Biochemist: The target is an iron-sulfur flavoprotein: MINDIKILGVGGSPRKNGNTDVLLDSFLKGAESAGVETKKVLLRDYSIEPCIGCERCRKTGTCTRFHDGMSLLYPEIEAAKGLTLGSPTYNYNVTALMKAFIDRLYPYYNFTNVRPRRYSSKLAGQGRKAIVFSVCEQLEIEEMGFTLGALGMPLEALGYEIVEKFPVTGYFDRGAVSRDEELLRKTFEAGKKMAEALH

The starting minibinder is: GKLSEEELKKIKEEYVKRVEEGLKDIEEIKKTPEEKRKLEHFKNVLKDIKEIIENGDQEEVLKVIPTLKQILEQIKSMQ

Folding the sequences together gives this model.
């Protein structure tokens, strides 16, 4: 019996070669050093409609309202026990791209038929682990506002163990984190550690 | 730009044919369990995309073509 461990990295920056992209690469290189297959998804390369709350997925088990970039991503999410989710902080929260992606994970929930609805997740109980990270320009971590929570709380609800919430402050200029050797070492090691923990 | 009715009809016919070819290709692929789930998902999406192309206006049809192409490329890479 062959068990393939995979990690999916998802970047929510609209900017090419920005700090989020560099950090995501470092997390994934760390995972690869532990022998884990990775796949990188940059949400700006996909067309993803925001969820409109139609509830069609209650019957179908997946989103059938929109056939867009999520149609390619659902199998990748399902196949990967590890997830790295990163977004720059835009206006105290994740980017619109990242929020659309997160909201489109709604099909993975099961709900009771009573009010208020209780929920569970189709992904729970599978040993899934995640790293979430964000980059903001300001030095003070409170200027990230809700960003790390907006990344992590949906994943916890879906059944992921969040092994690292990784704030990165003080970076605005495109790619500037690439010159911070200590930061790159820390993110590489966090990715490696998550990959080792998935074995 | 805006397509004539004849141009749109030709595009619909071309991409319906590509969907049908993709559905045939799925049946020929040797499958691991993970690949089987992925291909079953793609099969269902391709059936839905076919209906969108057959029944949609220009905006609806052109909107799904990039996703269709990406799916067909992934199917081809799995052969």
């Amino acid at each position: 019996m062959i068990n393939d461990i995979k990690i999916l990295g998802v970047g929510g920056s609209p900017r090419k070669n920005g700090n989020t992209d560099v950090l995501l690469d470092s997390f994934l290189k760390g995972a690869e050093s532990a022998g884990v297959e990775t796949k990188k998804v940059l949400l700006r390369d996909y067309s993803i409609e925001p969820c409109i709350g139609c509830e069609r997925c209650r019957k179908t088990g997946t989103c059938t309202r929109f056939h867009d970039g999520m149609s390619l991503l659902y199998p990748e999410i399902e196949a990967a026990k590890g997830l790295t989710l990163g977004s720059p902080t835009y206006n105290y929260n994740v980017t619109a791209l990242m929020k659309a992606f997160i909201d489109r994970l709604y099909p993975y929930y099961n709900f009771t038929n009573v009010r208020p609805r209780r929920y569970s997740s189709k992904l729970a109980g599978q040993g899934r682990k995640a790293i979430v990270f964000s980059v903001c320009e300001q030095l003070e971590i409170e200027e990230m506002g809700f960003t790390l929570g907006a990344l992590g709380m949906p994943l916890e609800a879906l059944g992921y163990e969040i092994v690292e919430k990784f704030p990165v402050t003080g970076y605005f200029d495109r790619g500037a984190v690439s010159r911070d050797e200590e930061l790159l070492r820390k993110t590489f090691e966090a990715g490696k550690k998550m990959a080792e923990a998935l074995h | 730009g805006k397509l004539s009715e004849e141009e749109l009809k030709k595009i619909k016919e071309e991409y319906v044919k590509r969907v049908e070819e993709g559905l045939k290709d799925i049946e020929e692929i040797k499958k691991t369990p993970e690949e089987k789930r992925k291909l079953e998902h793609f099969k269902n999406v391709l059936k839905d995309i076919k209906e969108i192309i057959e029944n949609g206006d220009q905006e609806e049809v052109l909107k799904v073509i990039p996703t269709l192409k990406q799916i067909l490329e992934q199917i081809k890479s799995m052969q």

Where do they meet?

Structural biologist: Binder helices 2 and 3 cover target H67, D68 and the helical stretch around S71, L72 and P75. Nearby, target E49 and E76 form salt bridges with binder K63 and K38. All structures and outcomes here are predictions, unchecked by experiment.

Biochemist: Does the mutant with D48->H and Q70->L bind more strongly than the start, or more weakly?

Structural biologist: Far more weakly, as predicted. Binder D48 originally hydrogen-bonds to target H67, and Q70 rests against target L72. The mutant has no reliable placement, so its contacts can't explain the loss.

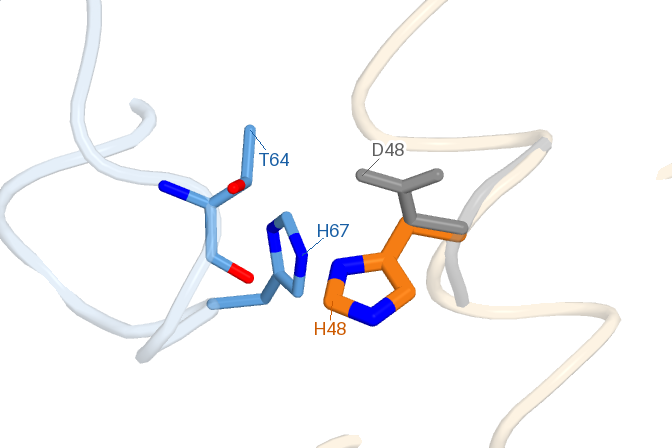
D48->H overlaid on the earlier pose near target T64 and H67, with the old side chain gray, the new orange and target residues blue. Throughout, dashed lines are the polar contacts of just the one model drawn; the description keeps to bonds found in a majority of the models.

Biochemist: Do H41->I and K63->E push affinity up or down?

Structural biologist: Predicted affinity falls sharply. Isoleucine keeps histidine's contact with target P75 but loses Y74 and the hydrogen bond to the S71 backbone. Binder E63 faces target E49, probably turning attraction into repulsion.

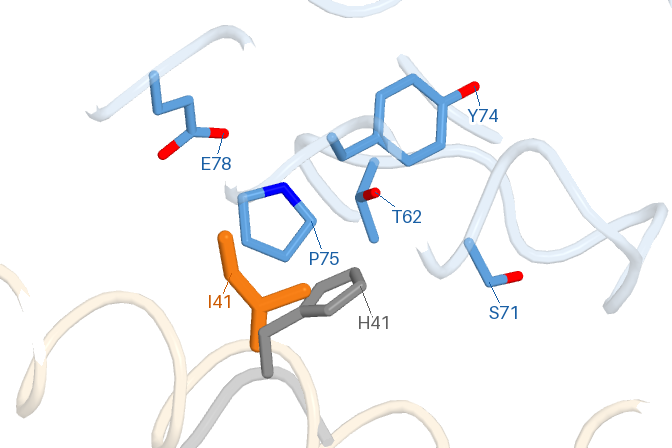
H41->I beside target S71, Y74 and P75.

Biochemist: Is binding impaired by E34->P, T67->I and I71->Y?

Structural biologist: Yes, severely, in the prediction. At the start, binder E34 pairs with target K6, T67 meets target H67 and D68, and I71 meets target L72. Tyrosine may be too bulky, but the mutant's position is too uncertain to tell.

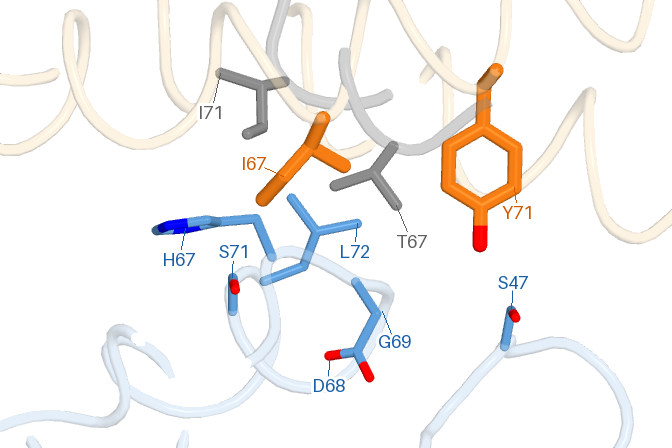
T67->I and I71->Y near target H67, D68 and L72.

Biochemist: Is V45->S with D48->E an upgrade?

Structural biologist: No, a predicted downgrade. Binder E48 preserves the hydrogen bond to target H67, but serine only grazes target S71, where valine sits snugly. Binder H41 also trades its bond to target S71 for one to E78. Looser packing may be responsible.

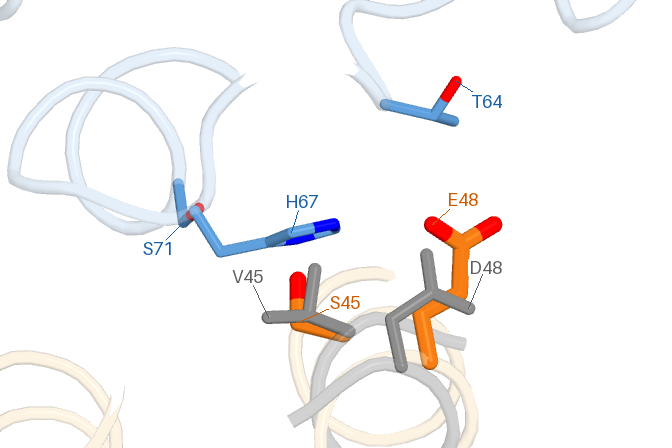
D48->E and V45->S with target T64, H67 and S71.

Biochemist: With I49->A and I71->V, is the complex more or less stable?

Structural biologist: Much less stable, as modelled. Binder I49 initially brushes target H67, while I71 leans on target L72. Both replacements remove hydrophobic bulk, which may matter, though no dependable arrangement emerges to confirm it.

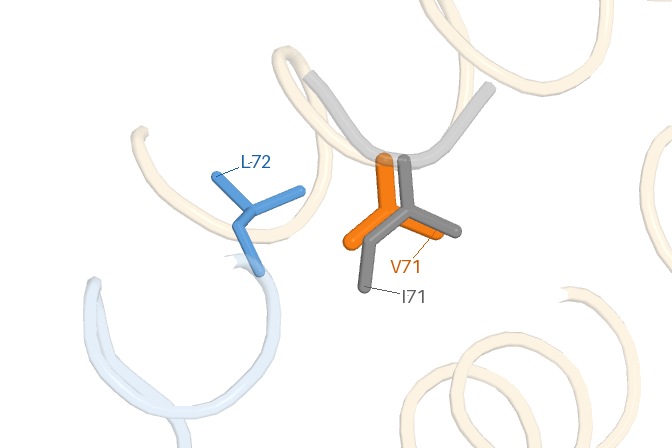
I71->V beside target L72.

Biochemist: Briefly: D48->Y plus K63->Y, and binding?

Structural biologist: Predicted to suffer greatly, with no trustworthy docking. Large neutral rings replace the binder's charged partners for target H67 and E49, and either could be the problem.

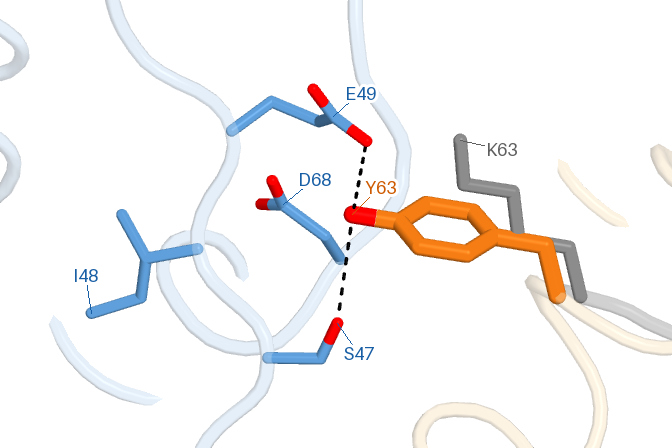
K63->Y near target E49 and D68.

Biochemist: Which describes F42->L with K63->F, a stronger binder or a weaker one?

Structural biologist: A weaker one, by prediction. Leucine loses phenylalanine's contact with target L72 and scarcely reaches S71 and P75. Binder F63 lies against target E49 and F66 but cannot form a salt bridge. The new contacts apparently don't repay those lost.

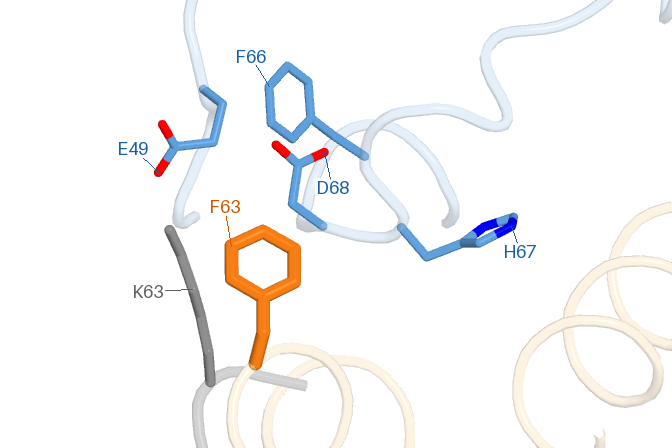
K63->F beside target E49 and F66.

Biochemist: Which way do V45->A, D48->N and T67->I move affinity?

Structural biologist: Far down, in the computation. The original side chains cover target S71, H67 and D68. The replacements remove bulk, charge and a hydroxyl respectively, but without a credible bound position I can't separate their effects.

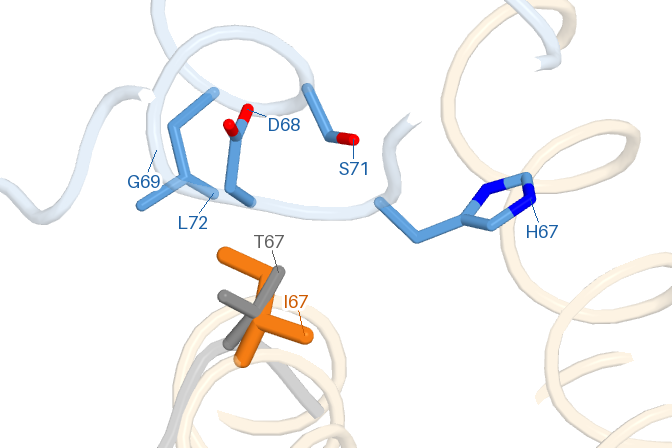
T67->I near target H67, D68 and S71.

Biochemist: Do E34->A, H41->L and F42->V impair binding?

Structural biologist: Yes, a large loss is expected. The binder gives up its acidic partner for target K6 and the rings that meet target L72, Y74 and P75. Smaller side chains may cover that helix poorly, though their placement is unresolved.

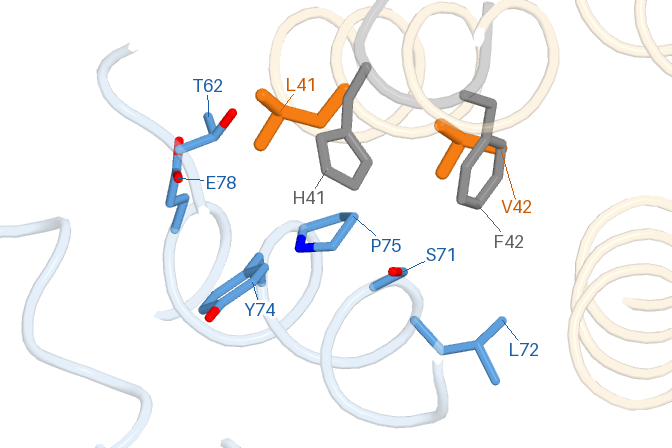
H41->L and F42->V near target L72, Y74 and P75.

Biochemist: Are Q70->N and I71->W an upgrade?

Structural biologist: No, a steep predicted downgrade, so the start remains the best design so far. Both original residues touch target L72. Asparagine might fall short or tryptophan crowd it, but there is no convincing complex to inspect.

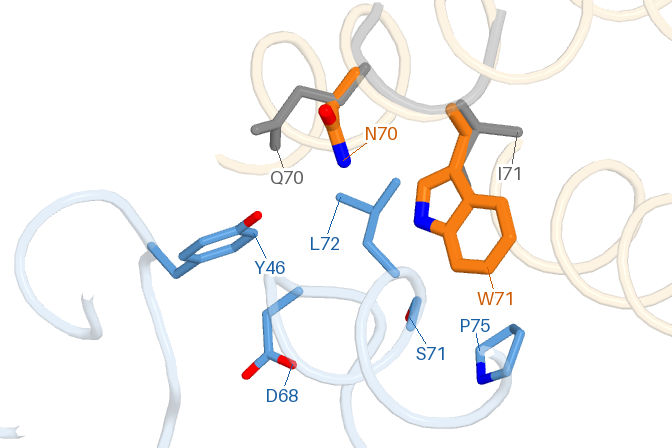
I71->W and Q70->N overlaid on the earlier pose near target Y46, S71 and L72.

Biochemist: Would H41->F and Q74->E make the complex more or less stable?

Structural biologist: More stable, as predicted, and both carry forward. Binder F41 loses histidine's backbone hydrogen bond but spreads across target T62, S71, Y74 and P75. Binder E74 trades contact with target L72 for a salt bridge to K39, despite the target's nearby E76. Broader packing, the charge pair or both may help.

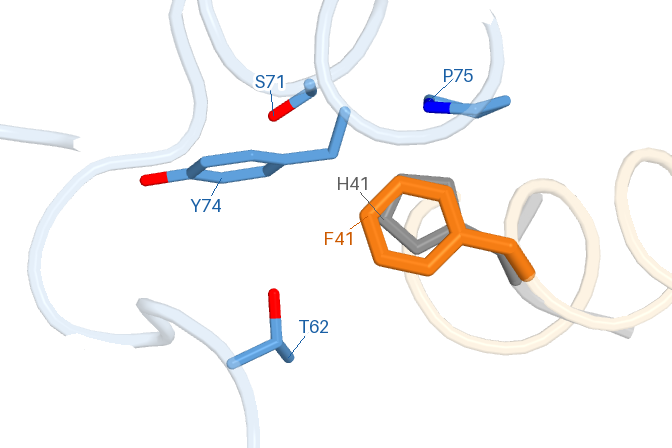
H41->F among target T62, S71, Y74 and P75.

Biochemist: In short, what do R37->H and I71->M do for binding?

Structural biologist: They improve predicted binding over the best design so far, and both stay. Binder H37 hydrogen-bonds to target E78, whereas arginine has no steady partner. Methionine reaches target S71 as well as L72, perhaps because its unbranched chain adapts to the surface. Either could account for the gain.

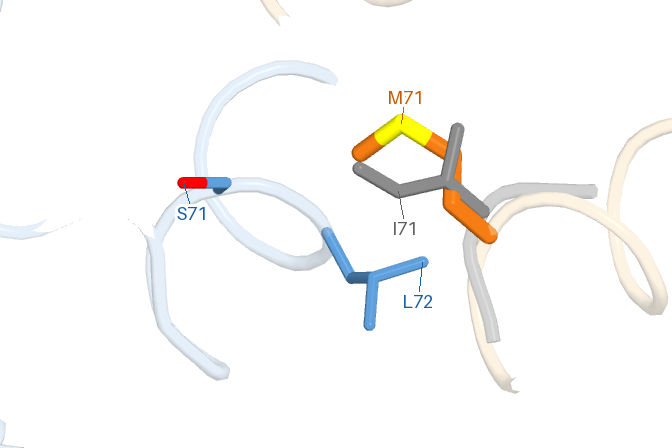
I71->M beside target S71 and L72.

Biochemist: Do T67->D and M71->D give a stronger binder or a weaker one?

Structural biologist: A far weaker one is predicted, with no settled binding position. Carboxylates replace side chains lying against target H67, D68, S71 and L72. Repulsion from D68 and the cost of burying charge against L72 are plausible reasons.

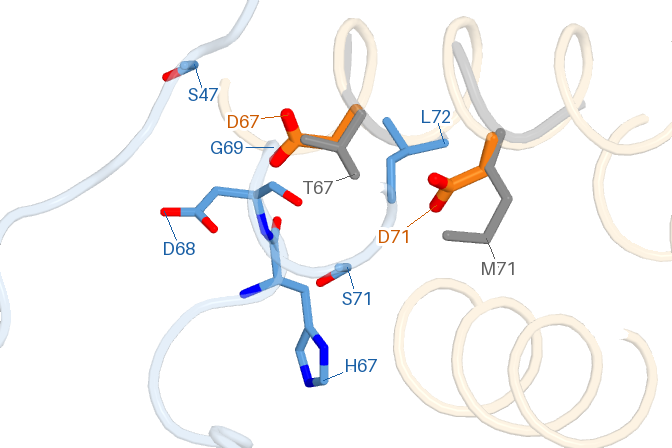
T67->D and M71->D overlaid on the earlier pose near target H67, D68 and L72.

Biochemist: Does affinity go up or down with K9->Q, E35->N and E54->K?

Structural biologist: Up, as modelled, and all three are kept. None of these positions steadily touches the target, before or after. Elsewhere, binder I52 gains contact with target H67, while binder E34 leaves target K6 and A79 and approaches the like-charged D4. The contacts don't clearly explain the gain.

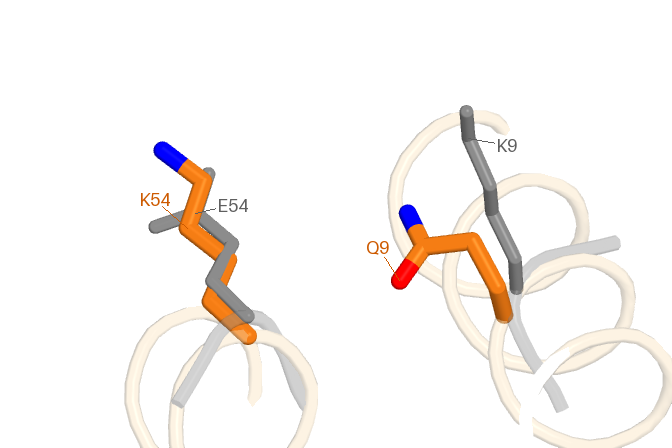
K9->Q and E54->K, with no target residue close enough to draw.

Biochemist: Is binding hurt by K38->Q, K63->Q and E74->L?

Structural biologist: Yes, predicted binding weakens. Binder Q38 still touches target P75, Q63 hydrogen-bonds to target E49, and L74 has no lasting contact. The salt bridges to target E76, E49 and K39 all disappear, suggesting that they matter collectively.

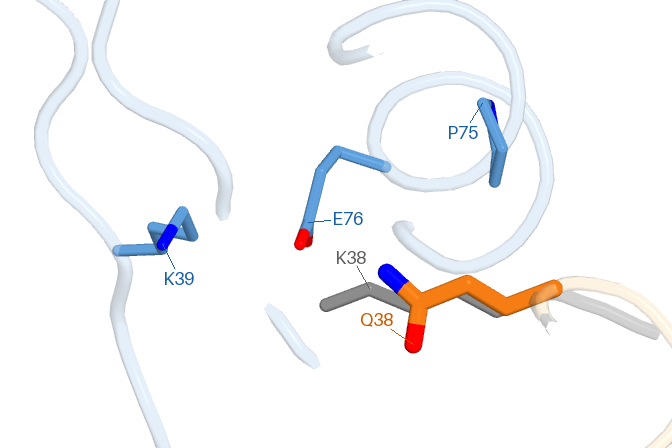
K38->Q near target K39, P75 and E76.

Biochemist: Are E34->V, K63->R and M71->L an upgrade on the best design so far?

Structural biologist: No, a computed downgrade. Valine removes the like charge near target D4, but arginine, though positive, loses the bridge to target E49. Leucine only skims target L72, which binder F42 also leaves. Shape seems to count alongside charge and hydrophobicity.

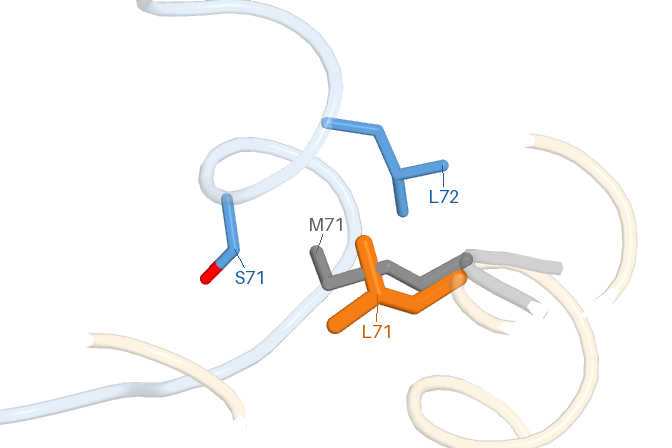
M71->L beside target S71 and L72.

Biochemist: Which design is best overall?

Structural biologist: The one carrying K9->Q, E35->N, R37->H, H41->F, E54->K, I71->M and Q74->E: GKLSEEELQKIKEEYVKRVEEGLKDIEEIKKTPENKHKLEFFKNVLKDIKEIIKNGDQEEVLKVIPTLKQMLEEIKSMQ

It is predicted to bind far better than the start, with a confidently modelled interface.

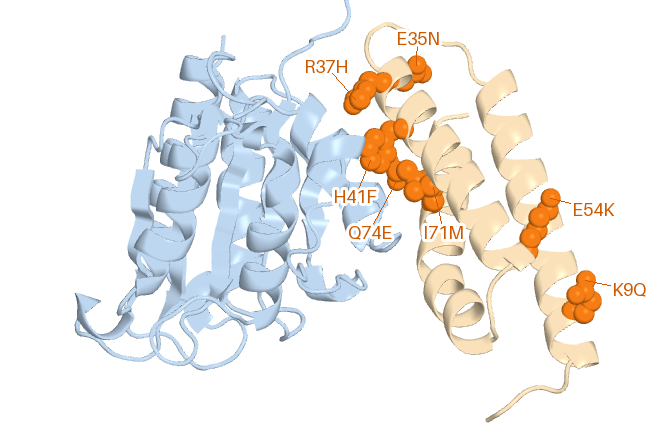
The final complex, with the target pale blue, the binder pale orange and side chains that differ from the start as orange spheres.

Biochemist: What does this target want from a binder?

Structural biologist: The predictions favor a hydrophobic centre: aromatic F41 and F42, compact V45 and flexible M71 over target S71, L72, Y74 and P75. Binder D48 hydrogen-bonds to target H67, with binder I49, I52 and T67 gathered around it, while Q70 meets target L72 and the D45 backbone.

At the edges, they favor complementary polar partners: binder K63 for target E49, K38 for target E76, E74 for target K39 and H37 for target E78.

They disfavor mutants that shrink the central side chains, put large rings at binder position 71, place acids at 67 and 71, or replace D48 or K63. Because the replacements come in groups, each single-position preference remains an inference.